# Changing a minibinder against a transcriptional antiterminator

The target is a transcriptional antiterminator from Gammaproteobacteria, possibly a single domain of it.

Target sequence: MMPVQPLSCDLHDYIEIACLYSYALKLTLTDSTVINAVAIDTKTSNKQEFIVVKDVKVESGKPEWTDNEHSLVEIPLKSLDKIEALSLNAKFGVIKF

Starting binder sequence: SEERRRIAVKFLRRAYNRLERVLKYEGEEAMEIHYDHLRRRFRELSDFSPEEIDEFFDFVLRMIKSGKKLDPEAYKELMKRLARERIQ

Folding the sequences together gives this model.
């Protein structure tokens, strides 16, 4: 049985700040995918939480849930390993999970 | 300013939605924990003063606990009060 760590309140709080101010983020996923995108919203589906982003640019890897460059992409919060705020004057830098 | 007010509106809606969902799916004790944590984080990380953050969260919590929805009228009343405090 693999250990499962619950998503912390801290991660969700930083995601909310990013969405509030529409930060550009660098997202490193647990499968080593690295994405640049703009935070838009959060969404809950099937008891999972997602960040909704736009202007996705894949730096490396090939995310299984991303098919093309449409306007909005939903990324499960559980798949995030690290986020980095890229926007000037952002209130946080790098947050690891 | 117009931008600051727009951000405040966005903040209130997001905070309400998140805390209402926690209340619905996890219960009141969980919601109180999330409320306290989120309020402290936003006091640290937002561009609003600690007093403004406390007012925002007090309003949101009161609406949730009284069973009222964040409807257009409640929303307009809060925004008028916030505009008076910032714009005058």
């Amino acid at each position: 049985m693999m250990p499962v760590q619950p998503l912390s309140c801290d991660l969700h709080d930083y995601i909310e700040i990013a969405c509030l101010y529409s930060y550009a983020l660098k997202l490193t996923l647990t499968d080593s995918t690295v994405i640049n995108a703009v935070a838009i919203d959060t969404k809950t589906s099937n008891k999972q939480e997602f960040i909704v982003v736009k202007d996705v640019k894949v730096e490396s890897g090939k995310p299984e849930w991303t098919d093309n460059e449409h306007s909005l992409v939903e990324i499960p919060l559980k798949s995030l390993d690290k986020i980095e705020a890229l926007s000037l004057n952002a209130k946080f830098g790098v947050i690891k999970f | 300013s117009e931008e600051r007010r727009r951000i405040a509106v966005k903040f209130l809606r997001r905070a309400y939605n998140r805390l209402e969902r926690v209340l619905k799916y996890e219960g009141e004790e969980a919601m109180e924990i999330h409320y306290d944590h989120l309020r402290r984080r936003f006091r640290e990380l937002s561009d609003f003063s600690p007093e403004e953050i406390d007012e925002f969260f007090d309003f949101v919590l009161r609406m949730i606990k009284s069973g009222k929805k964040l409807d257009p009228e409640a929303y307009k009343e809060l925004m008028k009060r916030l505009a008076r405090e910032r714009i005058q």

Every structure and outcome here reflects a computed prediction of the interface, and none is a laboratory measurement.

## R14E+R18A+F42L+F48N

Problem: How does the starting binder fare with R14E+R18A+F42L+F48N, spread over helix 1, helix 2 and the following loop?

Solution: The variant ranks lower and is dropped. In the starting binder, R14 forms salt bridges with target E16 and D41, R18 engages target H12 and D13, F42 rests against target E16 and I17, and F48 grazes target Y21. The variant cannot be placed reliably on the target, and no single change can be blamed.

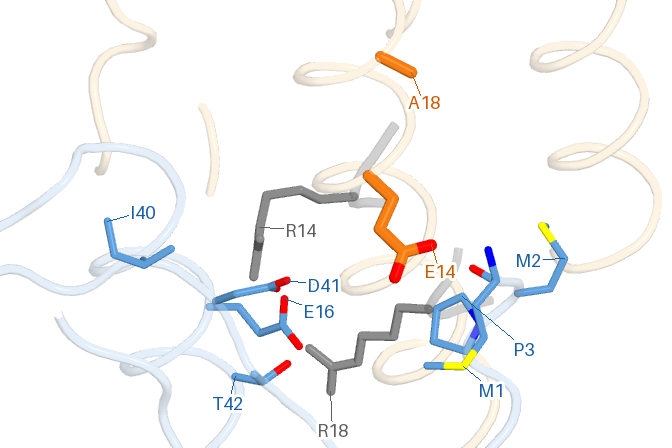
R14E+R18A, with old side chains in gray, new ones in orange and target residues, including E16, D41 and T42, in blue. Each close-up shows one of several predicted models, with close polar atoms joined by dashes; only those that persist from model to model count as bonds in the text.

## R14E

Problem: What does R14E, in helix 1, do alone?

Solution: It is predicted to weaken binding, so the starting design stays. The binding position again becomes uncertain. A negative glutamate replaces the arginine that paired with target E16 and D41, so repulsion between like charges is a likely cause.

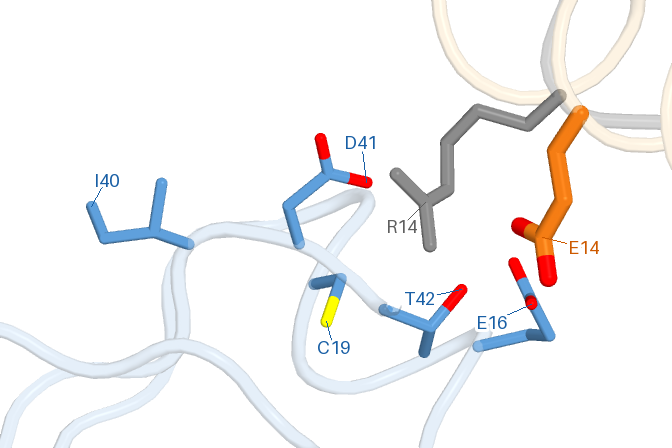
R14E laid onto the earlier design's pose, near target E16 and D41.

## R41Y

Problem: What follows from R41Y in helix 2?

Solution: This variant ranks lower and is set aside. Binder R41 forms a salt bridge with target D10 and lies against D13 and Y14. With tyrosine, no dependable arrangement emerges. A broad, rigid ring may fit this acidic stretch of the target's helix less easily than a flexible chain.

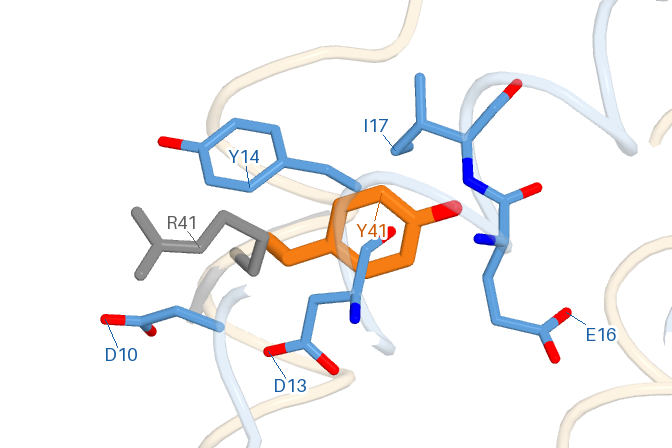
R41Y laid onto the earlier design's pose, near target D10, D13 and Y14.

## R14K

Problem: How does R14K compare with the starting design?

Solution: It ranks about the same and is not adopted. Lysine retains the positive charge, which may be why it fares better than glutamate opposite target E16 and D41. The variant's placement is uncertain, though, so there is no evidence that it reproduces arginine's salt bridges.

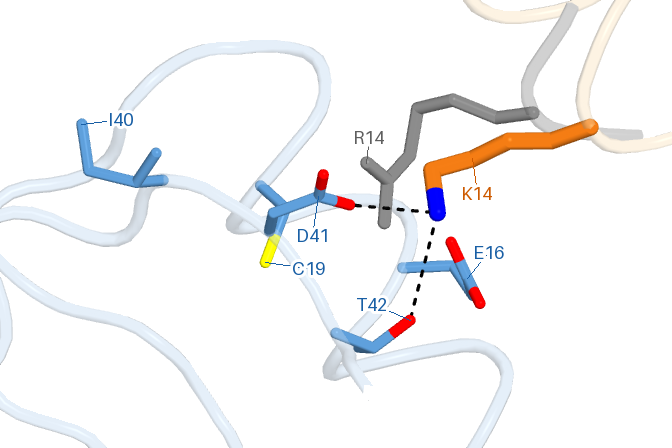
R14K with target E16, D41 and T42.

## I7L

Problem: What is the effect of I7L, early in helix 1?

Solution: The change is predicted to strengthen binding and gives the best design so far. Leucine covers target L20 and Y21, as isoleucine did, while binder R21 gains a hydrogen bond to target T44. Leucine branches farther from the backbone and generally favors helices, so it may seat this helix better, although the local contacts do not explain the gain.

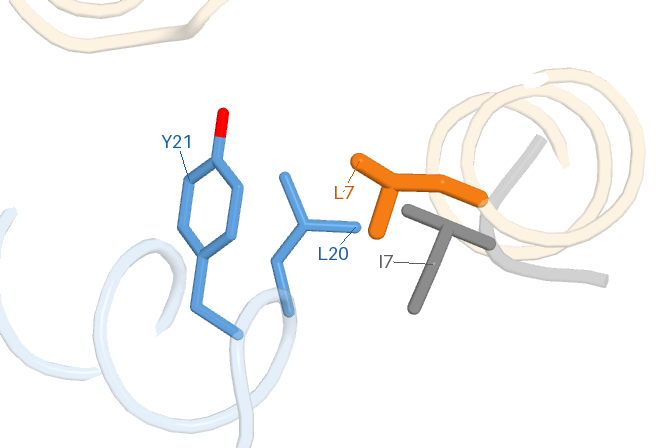
I7L beside target L20 and Y21.

## R18W+E26Y

Problem: What happens when R18W+E26Y adds aromatic rings to helix 1?

Solution: The pair ranks higher, and both changes carry forward. Binder W18 preserves arginine's hydrogen bond and packing with target H12 and also reaches E49. Binder Y26 brushes target P6, K47 and E49, where glutamate had no lasting partner.

Binder R21 adds a hydrogen bond to target T42 and binder Y25 settles against target T44, while binder L45 leaves target K91. The rings plausibly broaden the interface, but their contributions cannot be separated.

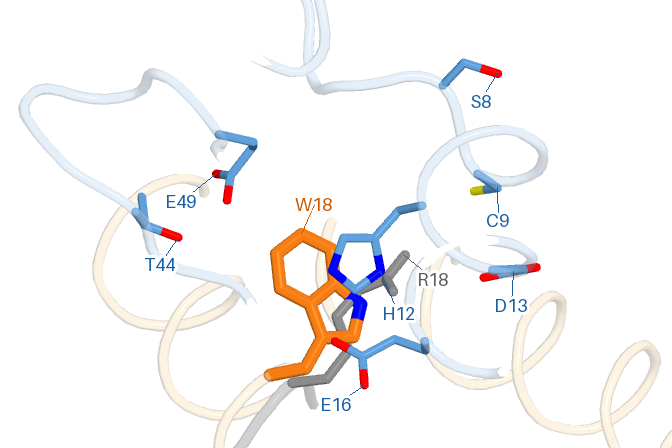
R18W near target H12, D13 and E49.

## R41T

Problem: How does R41T, in helix 2, affect the best design so far?

Solution: The ranking holds roughly level, so the binder keeps R41 for now. Threonine gives up the salt bridge to target D10 and the contact with Y14, but hydrogen bonds to D13 and stays against it. The salt bridge appears dispensable when a compact polar side chain offers another attachment.

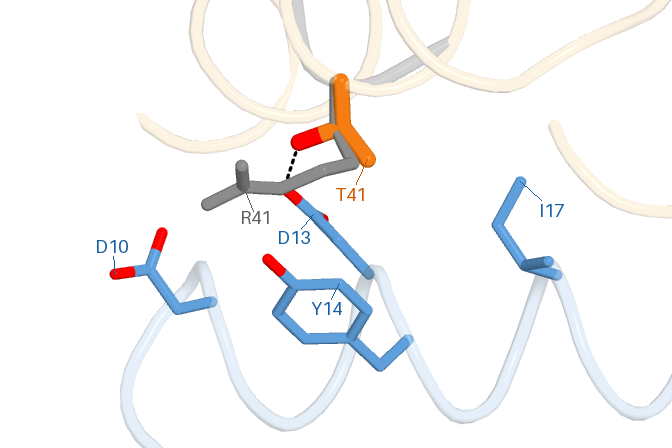
R41T with target D10, D13 and Y14.

## L7A+K10M

Problem: Where does L7A+K10M, early in helix 1, leave the design?

Solution: Predicted binding weakens, and neither change is kept. Binder L7 covered target L20 and Y21, while binder K10 hydrogen bonded to target S22 and the backbone of C19 and L20. Neither replacement holds a steady contact: alanine is short, and methionine lacks lysine's hydrogen bond donor. Binder H37 also loses its bonds to target D10 and D13, though binder L45 regains target K91. Either change could be responsible.

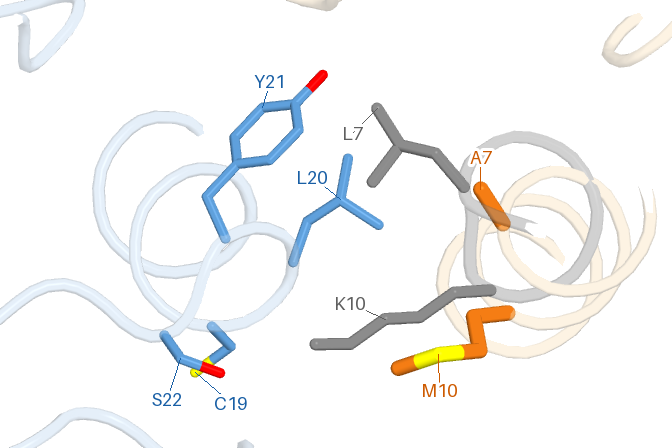
L7A+K10M near target C19, L20, Y21 and S22.

## H37S

Problem: What comes of H37S in helix 2?

Solution: The variant ranks higher and becomes the best design so far. Binder H37 lay against target C9 and D10 and hydrogen bonded to D10 and D13. Serine retains the C9 contact and the D13 bond, and neighboring binder L38 now meets target E16. The smaller side chain may let the two helices nestle together more comfortably.

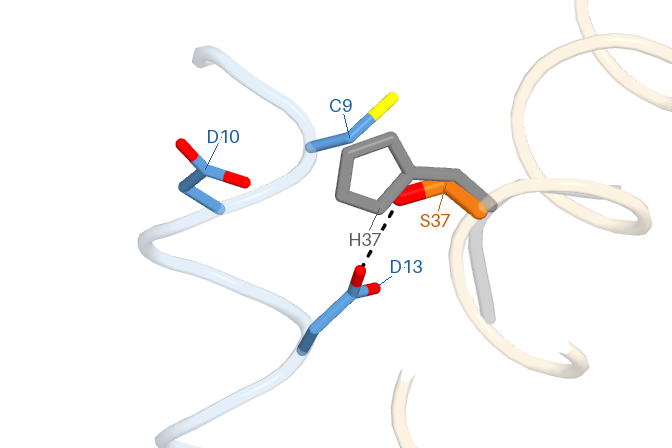
H37S with target C9, D10 and D13.

## R21A+I33L

Problem: How does R21A+I33L, with a change in each of helices 1 and 2, perform?

Solution: It ranks lower and is discarded. Binder R21 hydrogen bonded to target T42 and T44 and lay along K43, whereas alanine loses touch with that strand. Binder L33 sits more firmly against target C9 than isoleucine did, but binder L7 loses target Y21 and binder R41 loses target I17. The missing arginine is a plausible cause, though it is not isolated here.

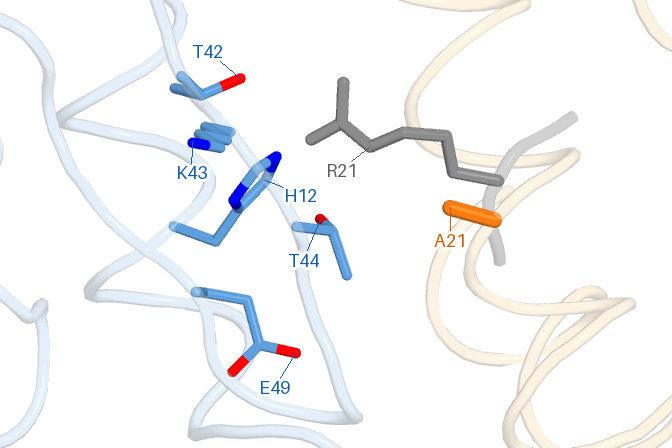
R21A facing target T42, K43 and T44.

## R21S

Problem: What does R21S do by itself in helix 1?

Solution: The change is predicted to weaken binding, so binder R21 stays. Serine can form hydrogen bonds but seems too short to reach target T42 and T44, and it finds no consistent partner. Binder R41 again loses target I17, while binder L45 picks up target K91. Reach appears to matter here as well as polarity.

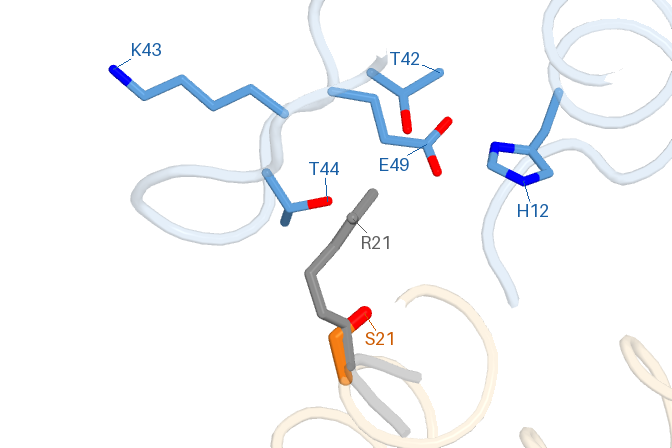
R21S facing target T42, K43 and T44.

## I33R+L38M+R41T+S46T

Problem: What results from I33R+L38M+R41T+S46T, along helix 2 and the next loop?

Solution: This set ranks higher and is carried forward whole. Binder R33 hydrogen bonds to target Q5, where isoleucine only skimmed M2 and C9. Binder M38 lies against target D13 and E16, as leucine did. Binder T41 trades arginine's wider contacts for a hydrogen bond and packing with target D13, and binder T46, with its extra methyl group, presses on target Y21.

Binder L45 regains target K91, while binder R14, F42 and D47 lose links to target T42, L20 and Y21, respectively. R41T was neutral in an earlier design, which hints that the gain comes from the other changes or their combination.

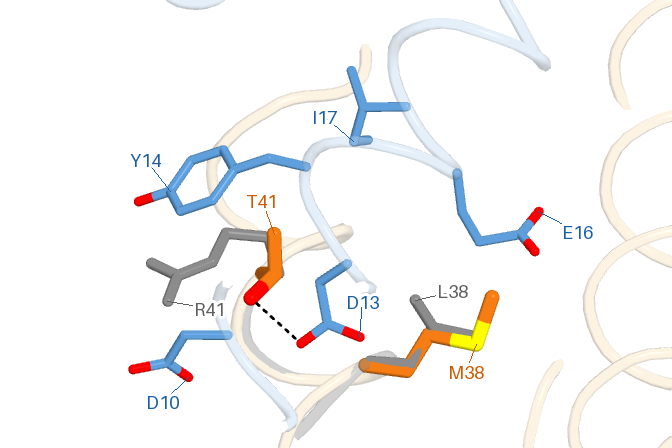
L38M+R41T near target D10, D13, Y14, E16 and I17.

## Y26E+R43K+P50D+K80R

Problem: How does Y26E+R43K+P50D+K80R, spread across the binder's helices, compare?

Solution: It ranks lower and is not retained. Binder Y26 had come to rest on target P6 and hydrogen bond to E49. Glutamate does neither, and E49 may repel it. The other changed positions have no regular target contact before or after. Binder R21, Y25 and R33 also lose links to target K43, T44 and Q5, respectively. Y26E is the likeliest cause, but indirect effects of the others remain possible.

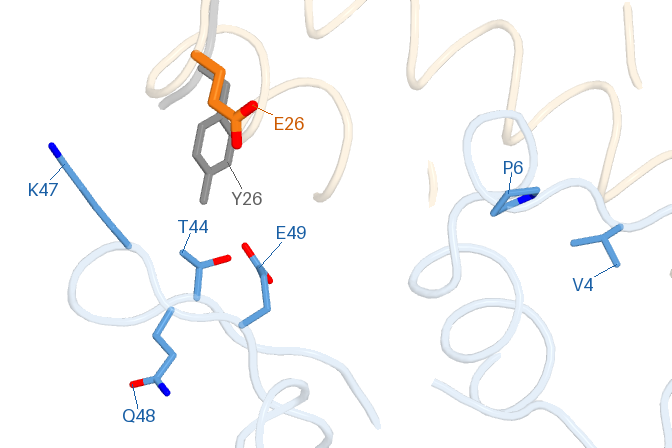
Y26E near target P6, K47 and E49.

## K10F+R21L+R33Q+H34K

Problem: What does K10F+R21L+R33Q+H34K, in helices 1 and 2, do?

Solution: The variant ranks far lower, and the best design so far stands. Binder F10 touches target C19 and L20, and binder L21 touches target T44, but these hydrophobic side chains cannot make their predecessors' hydrogen bonds. Binder Q33 loses target Q5. Binder K34 gives up histidine's contact with target P6, while gaining a salt bridge to D13 and a bond to the C9 backbone.

Binder R14 gains target D41 packing and a T42 bond, but both it and binder F11 slip off target L20. The lost hydrogen bonds may outweigh the gains, though no change is tested alone.

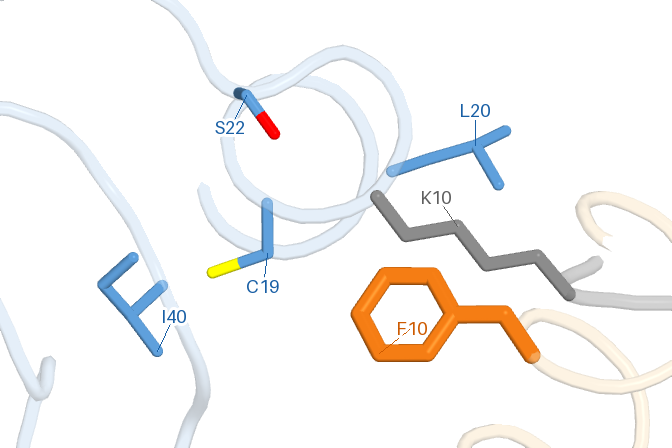
K10F with target C19, L20 and S22.

## Y26S+D47N

Problem: How does Y26S+D47N, in helix 1 and the loop after helix 2, fare?

Solution: Binding is predicted to weaken, so both changes are dropped. Binder S26 loses tyrosine's contacts with target P6 and E49. Binder N47 keeps the backbone hydrogen bond with target Y21, but its link to K91 goes from a salt bridge to a hydrogen bond. Binder R21, R33 and H34 lose target K43, Q5 and P6, respectively. The resemblance to the Y26E variant suggests that tyrosine supports this edge, although D47N may contribute.

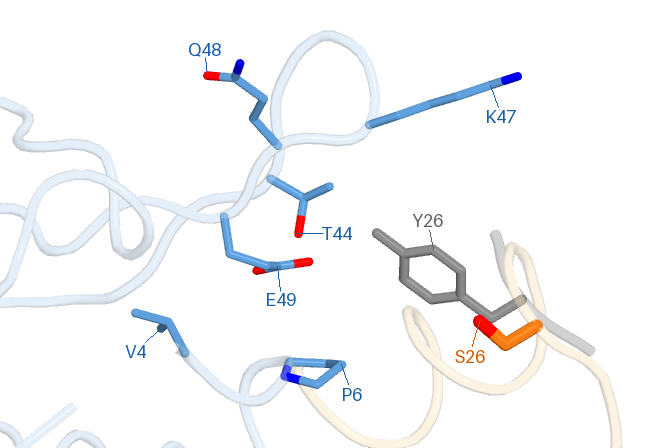
Y26S near target P6, K47 and E49.

## L45F

Problem: What is the effect of L45F at the end of helix 2?

Solution: The ranking is essentially unchanged, and leucine stays. Phenylalanine keeps the contacts with target Y14, I17 and K91 and extends to F92. Binder T41 also gains target Y14, and binder F42 gains target D13. The added contacts bring no clear benefit, perhaps because leucine already covers this patch adequately.

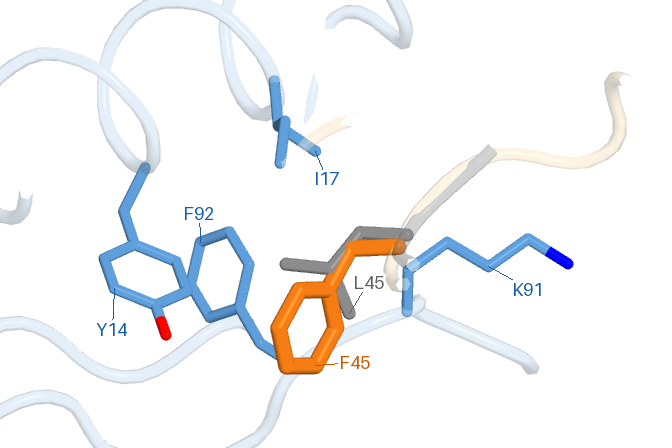
L45F among target Y14, I17, K91 and F92.

## What the predictions favor

The best design overall carries I7L+R18W+E26Y+I33R+H37S+L38M+R41T+S46T. It ranks far higher than the start, and its interface is predicted with confidence.

Final binder sequence: SEERRRLAVKFLRRAYNWLERVLKYYGEEAMERHYDSMRRTFRELTDFSPEEIDEFFDFVLRMIKSGKKLDPEAYKELMKRLARERIQ

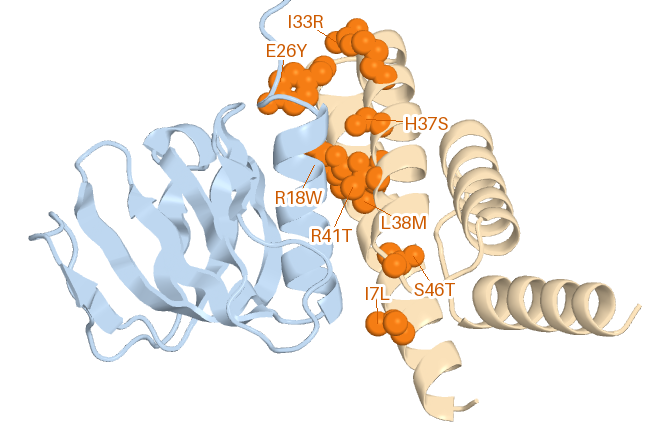
The final complex, with the target in pale blue, the binder in pale orange and side chains that differ from the start as orange spheres.

The predictions favor hydrophobic cover for the target's helix: binder L7 and F11 over target L20, binder F42 against I17, and leucine or phenylalanine at binder position 45 over Y14 and I17. Around that core they favor long, positive side chains: binder K10 at the end of the target helix, binder R14 opposite E16 and D41, and binder R21 reaching T42 and T44.

Beside target D10 and D13, small hydroxyl side chains suit binder positions 37 and 41. At the edges, binder W18 and Y26 meet target H12, P6 and E49, binder R33 reaches Q5, and binder D47 pairs with K91, though these were only tested in combinations.

The clearest things to avoid are glutamate at binder position 14, a short side chain at 21 and tyrosine at 41. Grouped changes also argue, less directly, against shrinking binder L7 or Y26 and against making position 10 hydrophobic.